Side-chain edits in a minibinder against glycine cleavage system protein H

The target is glycine cleavage system protein H from the TACK group, possibly a single domain of it: MRDINIDGYVIPKNLLYSENHVWAKARGDVLVLGVTDFLQKMLGTIISVNFPGNDSPIRRGNPLVWLESLKAVVAILSPINCELMEVNERLREKPCIVNIEPYDEGWIAIVKALNQNDLKVFKSAEEYARAILALSRYEQYQVS

The starting binder has 63 residues: MKNKKKISLDDFLELLKKTSKEDLHKKQAELNEYYIEVDGKPITANDFFLIHGKEIILLKEKQ

Backbone model:
């Protein structure tokens, strides 16, 4: 299994990706969700993770989690309509796991898709990599 | 930017200027509906905020 690397941003090939930098590992209609290497690097060190007390189901576009870094507070928006099954409780005490292991121990939530056709909103690693390359070039151009 | 509405950079910055620092993160669901053109190329409003957010926060602190 090989990872794609775009300007130091790691993108595992075995995952699915949303436009809002959420990765998904799907097993049927159950998804493990987390934030990509790109997003955690843009945010910097995560100092707090807040899981809102959402009634299930969670609608697409509503927050799964709030991440606080030294730079910003960012909502991680659900890419699909889903039921929340589990949150990563370790992040309450050790939020920096999101930075260190975004694709492994830094997972955010396990959800069940309400409609399996909604998984079509996710991009392949190759499609996501092209989007990241465009953003990386935009970022580099602004510095010069 | 298929299902997103265009917002001008000026309107986007004015929206952020009117939003308190404490409420900026709450605007992300709304911003998910928009894109901005920069030099003729589209960027989602959320990605623009992600890339430039520190600069935007510093401008608010100077006011």
């Amino acid at each position: 299994m090989r990872d794609i690397n775009i300007d130091g941003y790691v993108i595992p090939k075995n995952l699915l990706y949303s436009e809002n930098h959420v990765w998904a590992k799907a097993r049927g209609d159950v998804l493990v969700l987390g934030v990509t290497d790109f997003l955690q690097k843009m945010l910097g060190t995560i100092i707090s993770v807040n899981f809102p007390g959402n009634d299930s189901p969670i609608r697409r576009g509503n927050p799964l989690v709030w991440l606080e870094s030294l730079k910003a507070v960012v909502a991680i928006l659900s890419p699909i309509n889903c039921e929340l099954m589990e949150v990563n409780e370790r992040l309450r005490e050790k939020p920096c796991i999101v930075n260190i292991e975004p694709y492994d121990e830094g997972w955010i939530a396990i959800v069940k898709a309400l409609n399996q056709n909604d998984l079509k909103v996710f991009k392949s690693a190759e499609e996501y990599a092209r989007a990241i390359l465009a953003l990386s070039r935009y970022e580099q151009y602004q510095v010069s | 930017m298929k299902n997103k509405k265009k917002i001008s950079l000026d309107d986007f910055l004015e929206l952020l200027k009117k939003t308190s620092k404490e409420d900026l993160h709450k605007k992300q669901a709304e911003l998910n509906e928009y894109y901005i053109e920069v030099d003729g190329k589209p960027i989602t409003a959320n990605d623009f905020f992600l890339i430039h957010g520190k600069e935007i926060i510093l401008l608010k602190e100077k006011q």

The site on the target combines a largely nonpolar helical surface (Leu39, Met42, Leu43, Leu135, Tyr138), strand residues (His21, Trp66, Ala72 through Leu77) and loops bearing Glu19, Asn20 and Lys71. The binder meets it mainly through its second and third helices, with help from its strands and Lys4. All structures and effects described here are computed predictions, and none has been checked by experiment. Each mutant is built on and compared with the baseline, the best design so far. Edits always refer to binder residues.

Leu50Glu replaces a third-helix leucine that rests against the target's Leu39, Met42 and Leu43. As a variant of the baseline, it is predicted to be a much weaker binder. No reliable bound arrangement emerges. A carboxylate among these nonpolar side chains would probably lose its surrounding water without finding a compensating partner.

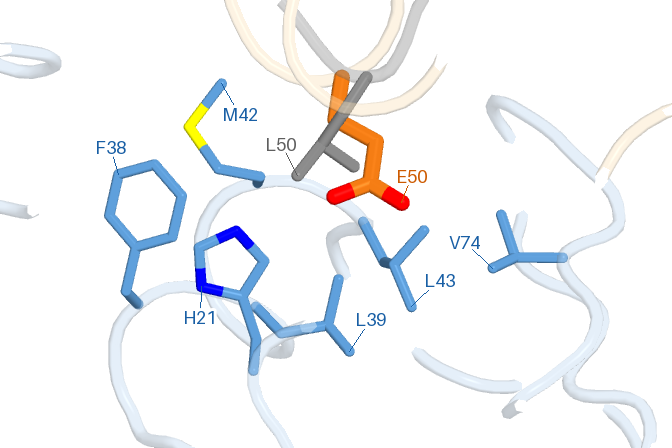
Leu50Glu overlaid on the baseline pose near target Leu39, Met42 and Leu43, with the old side chain gray, the new one orange and target residues blue. Throughout, dashed lines are the polar contacts of just the one model drawn; some don't hold up in repeat predictions, and the text doesn't count them.

Lys26Leu + Asn32Ser + Asn46Gln alters a lysine with no lasting target contact and two asparagines. Asn32 hydrogen-bonds to target Asn20 and lies against Leu77, while Asn46 only grazes that pair. With these edits, predicted binding weakens, and the binder's placement becomes uncertain. Serine may be too short to do the work of Asn32, though the edits cannot be judged separately.

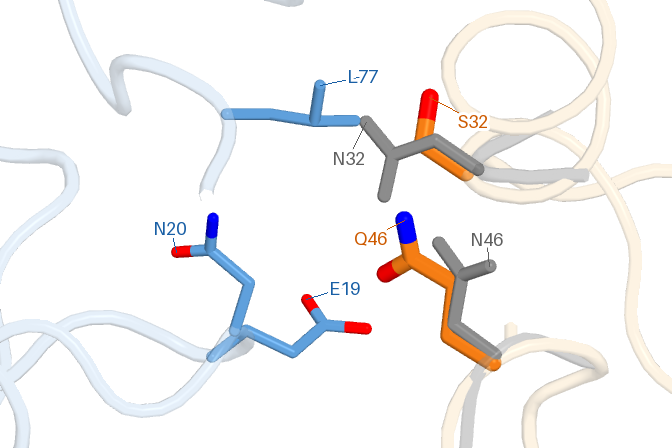
Asn32Ser and Asn46Gln with target Glu19, Asn20 and Leu77.

Ala29Leu + Phe48Asn changes residues at the margin of the interface: Ala29 brushes target Gly61 and Leu77, and Phe48 brushes Tyr138. For this variant, computed affinity falls sharply, and no dependable complex is found. Such light contacts do not explain the loss. Leucine might crowd the interface, or the phenylalanine might support the binder's own fold.

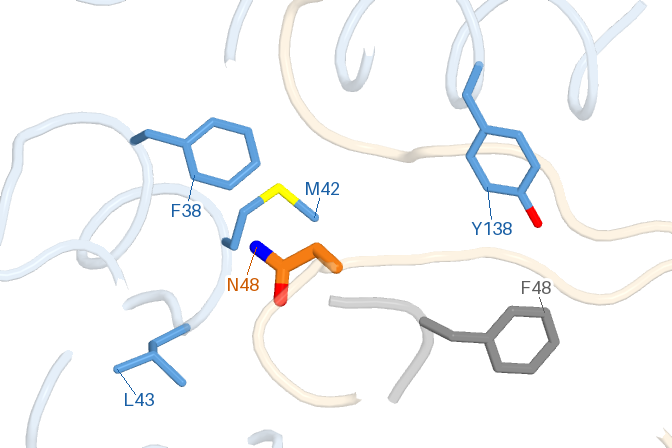
Phe48Asn overlaid on the baseline pose, with target Phe38, Met42, Leu43 and Tyr138.

Ile43Lys changes a residue of the binder's second strand that sits against target Leu135 and Tyr138. The mutant is expected to bind far more weakly and has no well-defined position on the target. A flexible, charged lysine is probably a poor substitute for a compact branched side chain on this nonpolar surface.

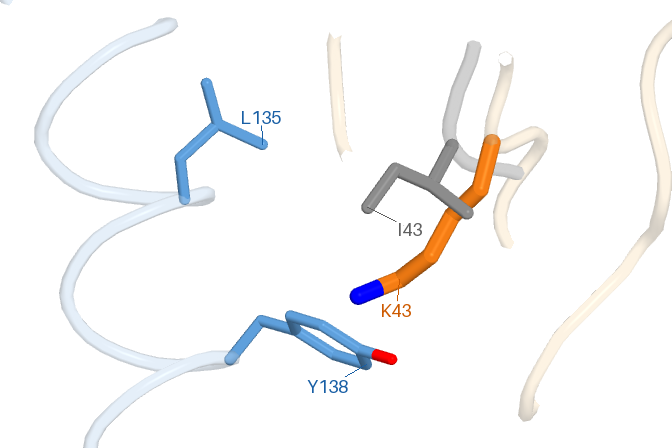
Ile43Lys overlaid on the baseline pose, with target Leu135 and Tyr138.

Lys4Glu + Ile43Leu edits the same isoleucine along with a loop lysine that forms a salt bridge to target Glu19. With this pair, modelled binding weakens greatly, and the complex cannot be placed with confidence. Charge reversal would turn attraction to Glu19 into repulsion. Leucine remains nonpolar but branches differently and favors strands less than isoleucine, so either edit could be responsible.

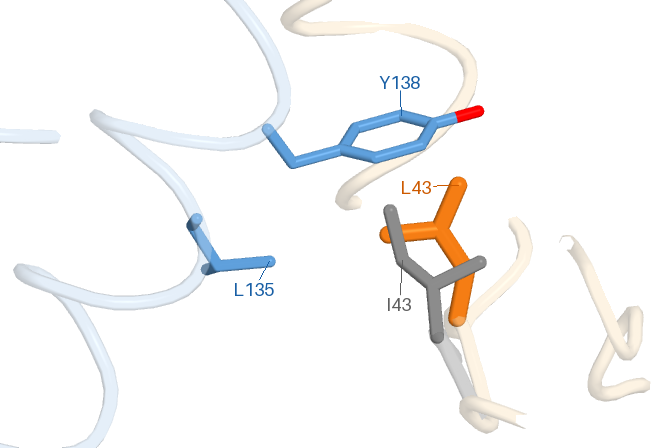
Ile43Leu with target Leu135 and Tyr138.

Gln28Glu alters a second-helix residue that lies on target Val74 and Ala75 and hydrogen-bonds to the backbone of Ala75. Predicted affinity falls steeply, with no trustworthy bound structure. The two side chains are nearly identical in shape, which points to chemistry as the cause. Glutamine's amide can donate a hydrogen bond to a backbone carbonyl, whereas glutamate cannot and brings a charge against the strand.

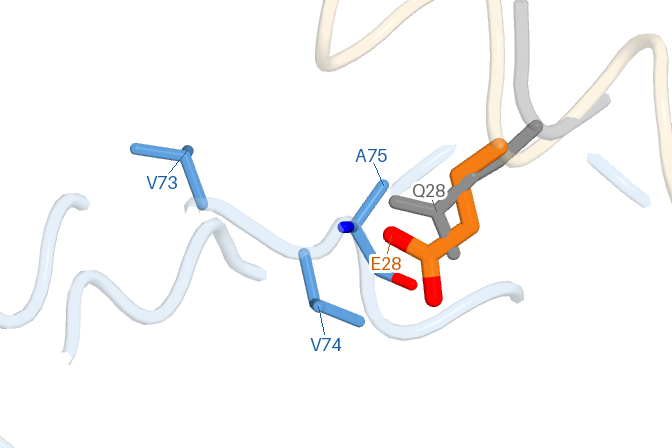
Gln28Glu overlaid on the baseline pose, with target Val73, Val74 and Ala75.

Asp47Pro replaces a third-helix aspartate that hydrogen-bonds to target His21 and touches Leu135. This variant is predicted to be a far weaker binder, and its docking is unresolved. Proline cannot make the side-chain bond to the histidine, and it may also distort a helix that carries much of the interface.

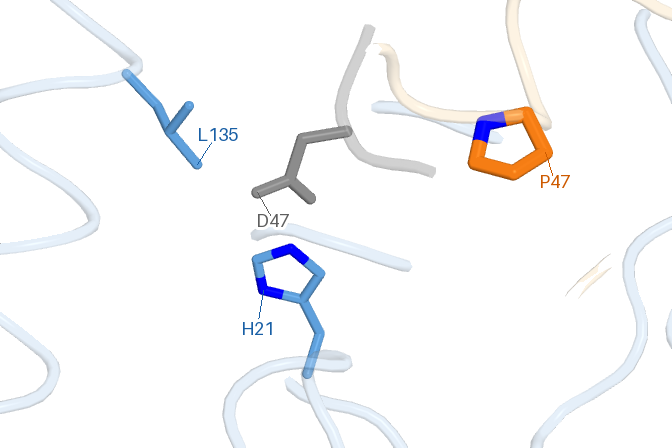
Asp47Pro overlaid on the baseline pose, with target His21 and Leu135.

Asn46Tyr + Leu50Ile changes the asparagine that skims target Asn20 and Leu77 and the leucine that covers Leu39, Met42 and Leu43. With these edits, predicted binding improves, and the mutant becomes the baseline. Tyr46 settles against Asn20 and Leu77 and hydrogen-bonds to the backbone of Ala75, while Ile50 keeps Leu39 and Met42 but gives up Leu43. Elsewhere, binder Gln28 gains a hydrogen bond to the backbone of target Val73, Asn32 gains one to Glu19, and Lys54 meets Lys71. The tyrosine plausibly fills underused space and anchors its hydroxyl on the strand, although its contribution is not separated from the isoleucine's.

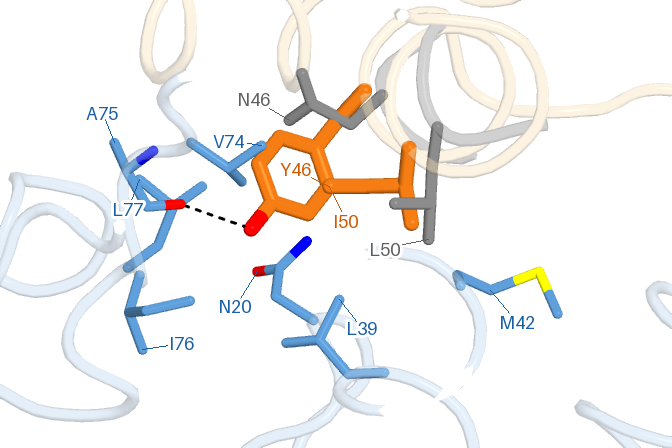
Asn46Tyr and Leu50Ile with target Asn20, Leu39, Met42, Ala75 and Leu77.

Ala29Asn + Ile51Lys + His52Phe alters an alanine in faint contact with target Gly61, Pro63 and Leu77, and two third-helix residues that lie against target Tyr138. His52 also hydrogen-bonds to that tyrosine. Computed affinity drops far below the baseline, and no credible bound structure remains. Lysine brings charge to a nonpolar contact and phenylalanine cannot keep the histidine's hydrogen bond, so both may matter, as may the larger residue at position 29.

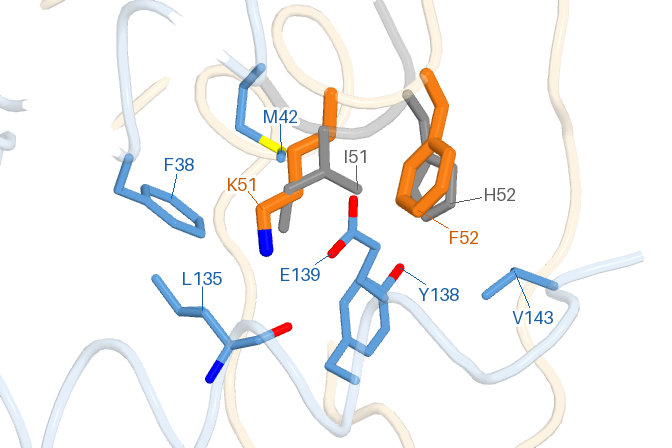
Ile51Lys and His52Phe overlaid on the baseline pose, with target Met42, Leu135, Tyr138 and Glu139.

Ile57Lys replaces a residue late in the third helix that rests on target Ala72. The mutant is predicted to be a stronger binder and is carried forward as the baseline. Lys57 hydrogen-bonds to the backbone of target Leu70 and lies along Lys71, and binder Phe49 now contacts target Val74. Lysine probably suits this edge of the site because its long chain can follow the loop while its amino group reaches a backbone carbonyl.

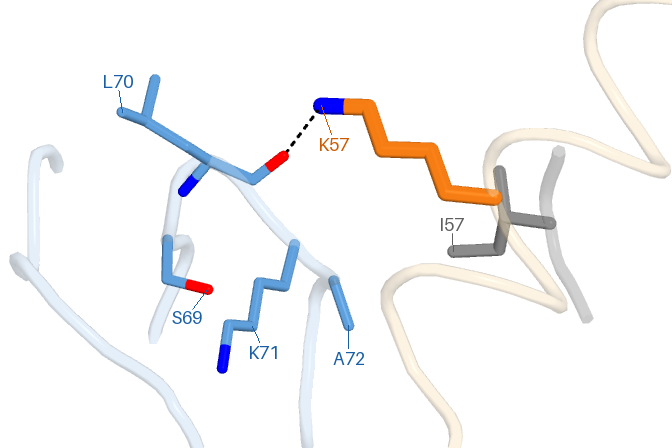
Ile57Lys with target Ser69, Leu70, Lys71 and Ala72.

Tyr46Phe + Asp47Phe edits the tyrosine that contacts target Asn20 and Leu77 and bonds to the Ala75 backbone, together with the aspartate that bonds to His21 and touches Leu135. With both edits, expected binding weakens severely, and the binder finds no definite seat. Neither phenylalanine can make its predecessor's side-chain hydrogen bond, and a ring at position 47 may be too bulky. This part of the site appears to need more than nonpolar coverage.

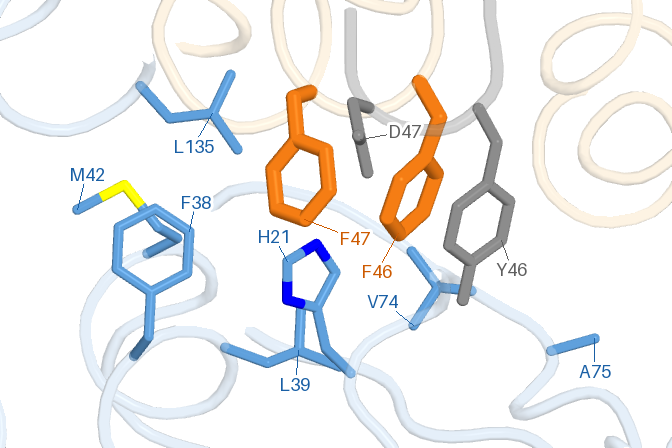
Tyr46Phe and Asp47Phe with target His21, Val74, Ala75 and Leu135.

Ile51Asn + Gly53Glu + Lys54Gln changes a stretch of the third helix. In the baseline, Ile51 lies against target Tyr138 and Glu139, Gly53 just reaches Lys71 and Ala72, and Lys54 leans on Lys71. For this variant, predicted affinity falls sharply. The binder sits differently, with Asn51 and Glu53 making no persistent contact and Gln54 only grazing target Val74. Losing the nonpolar isoleucine, or adding a charged side chain where glycine left room, could dislodge the helix.

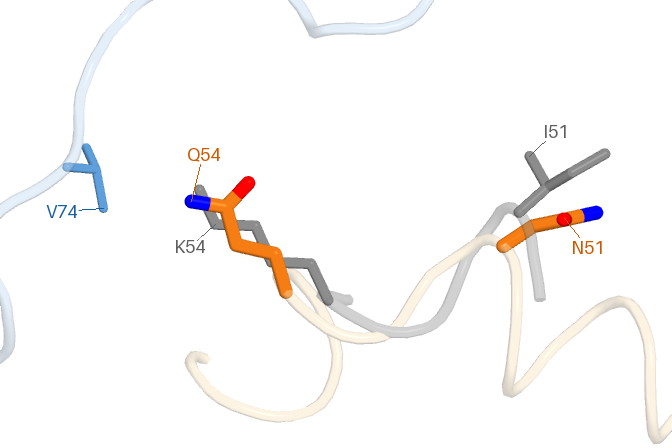
Ile51Asn and Lys54Gln with target Val74, the earlier binder overlaid on the mutant's pose.

Leu24Phe + His25Leu + Lys60Leu combines edits at two positions that have no stable target contact with one at second-helix His25, which rests on target Trp66. This mutant is modelled as a stronger binder and becomes the baseline. Leu25 contacts both Trp66 and Val73, and binder Ile51 now reaches target Leu135. Phe24 and Leu60 remain off the interface. Leucine's nonpolar fit to the tryptophan and valine is the most direct explanation, but the other edits could act through the binder's fold.

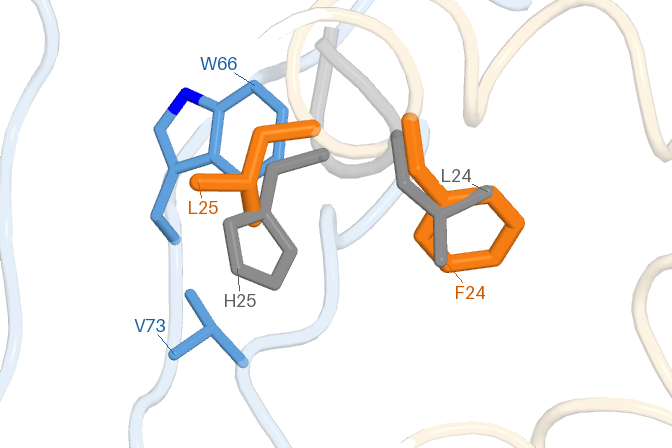
His25Leu and Leu24Phe with target Trp66 and Val73.

Lys26Arg + Asp47Glu keeps both charges while changing a lysine that brushes target Trp66 and the aspartate that engages His21 and Leu135. With these edits, computed binding weakens greatly. Arg26 has no consistent contact, while Glu47 still hydrogen-bonds to His21 and lies against it and Leu135. However, binder Leu25 loses target Trp66, Ile50 loses Val74, and Ile51 loses Leu135. The longer glutamate may keep its bond at the cost of shifting the binder, though an effect of the arginine is not excluded.

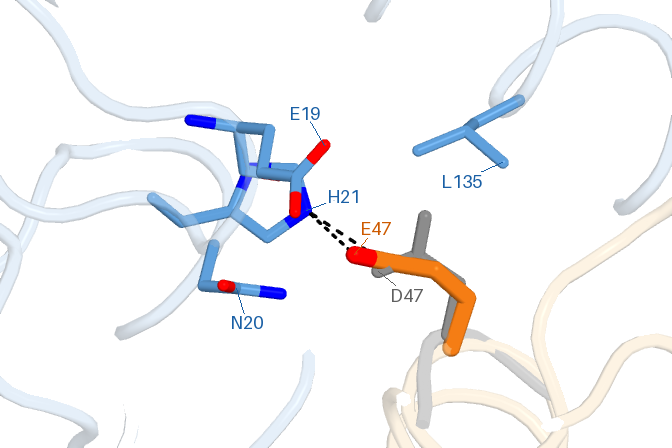
Asp47Glu with target Glu19, Asn20, His21 and Leu135.

Gln63Asn shortens the binder's C-terminal residue, which has no regular contact with the target. Predicted affinity stays about level, and the baseline is retained. Asn63 likewise makes no lasting contact, as would be expected for a conservative change away from the interface.

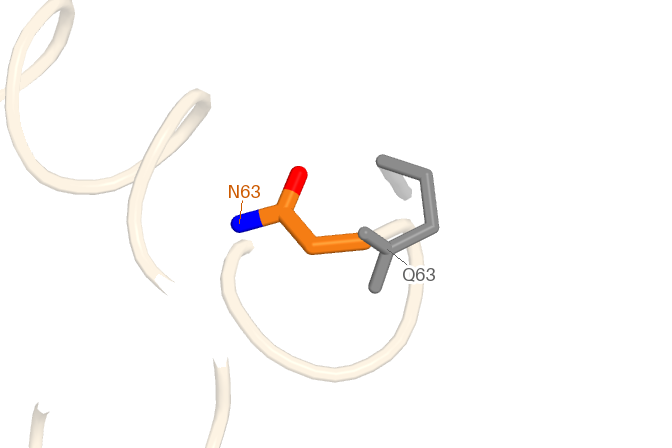
Gln63Asn, with no target residue near enough to be drawn.

Tyr46Asn + Ile50Leu restores the starting residues where Tyr46 engages target Asn20, Leu77 and the Ala75 backbone, and Ile50 contacts Leu39, Met42 and Val74. The variant is predicted to be a much weaker binder than the baseline. Asn46 only skims Asn20 and Leu77, and binder Asn32 loses its hydrogen bond to target Glu19. Leu50 still packs broadly, against Phe38, Leu39, Met42 and Leu43. This suggests that losing the tyrosine is the main cost, although the two positions again change together.

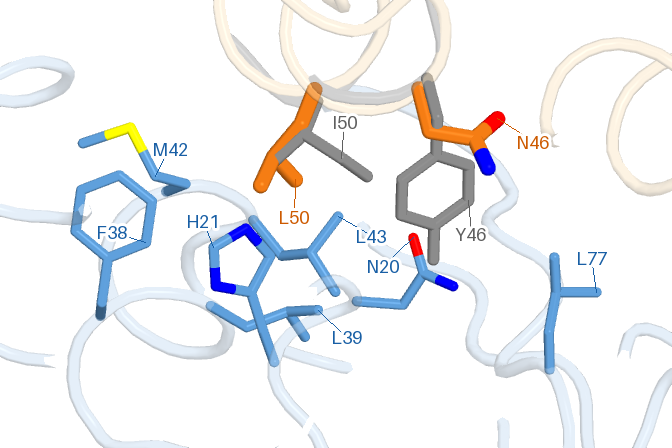
Tyr46Asn and Ile50Leu with target Asn20, Phe38, Leu39, Met42, Leu43 and Leu77.

The best design overall carries Leu24Phe + His25Leu + Asn46Tyr + Leu50Ile + Ile57Lys + Lys60Leu. Its interface is modelled with confidence, and it is predicted to bind far better than the starting design. Its sequence is: MKNKKKISLDDFLELLKKTSKEDFLKKQAELNEYYIEVDGKPITAYDFFIIHGKEIKLLLEKQ

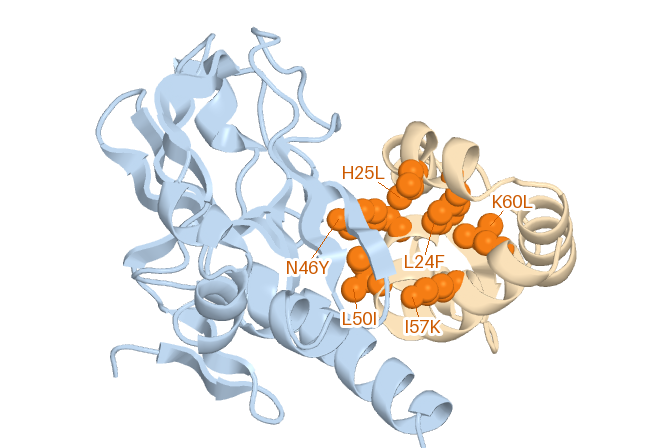
The final complex, with the target pale blue, the binder pale orange and side chains that differ from the start as orange spheres.

The predictions favor a binder that covers this target's nonpolar patches with closely fitting aliphatic side chains. Binder Ile50 sits on target Leu39, Met42 and Val74, Ile43 and Ile51 on Leu135 and Tyr138, and Leu25 on Trp66 and Val73. Val38 adds contact with target Tyr138, and Phe49 with Ala72 and Val74.

Among these, the predictions favor precisely placed polar groups: a neutral amide at binder position 28 and a tyrosine at 46 for the target's backbone around Ala75, and a short carboxylate at 47 for His21. The best design also keeps Asn32 for target Glu19 and Asn20, His52 for Tyr138 and Lys4 opposite Glu19, though these are only edited in combinations. Lysine is favored over isoleucine at position 57, near the target's Leu70 loop, although it is not among the final model's main contacts.

The clearest changes to avoid, on these predictions, are a charge at binder positions 28, 43 or 50 and proline at 47. Mutants that enlarge residue 47, make residue 51 polar or take the tyrosine from position 46 also fare poorly, though always with other edits present.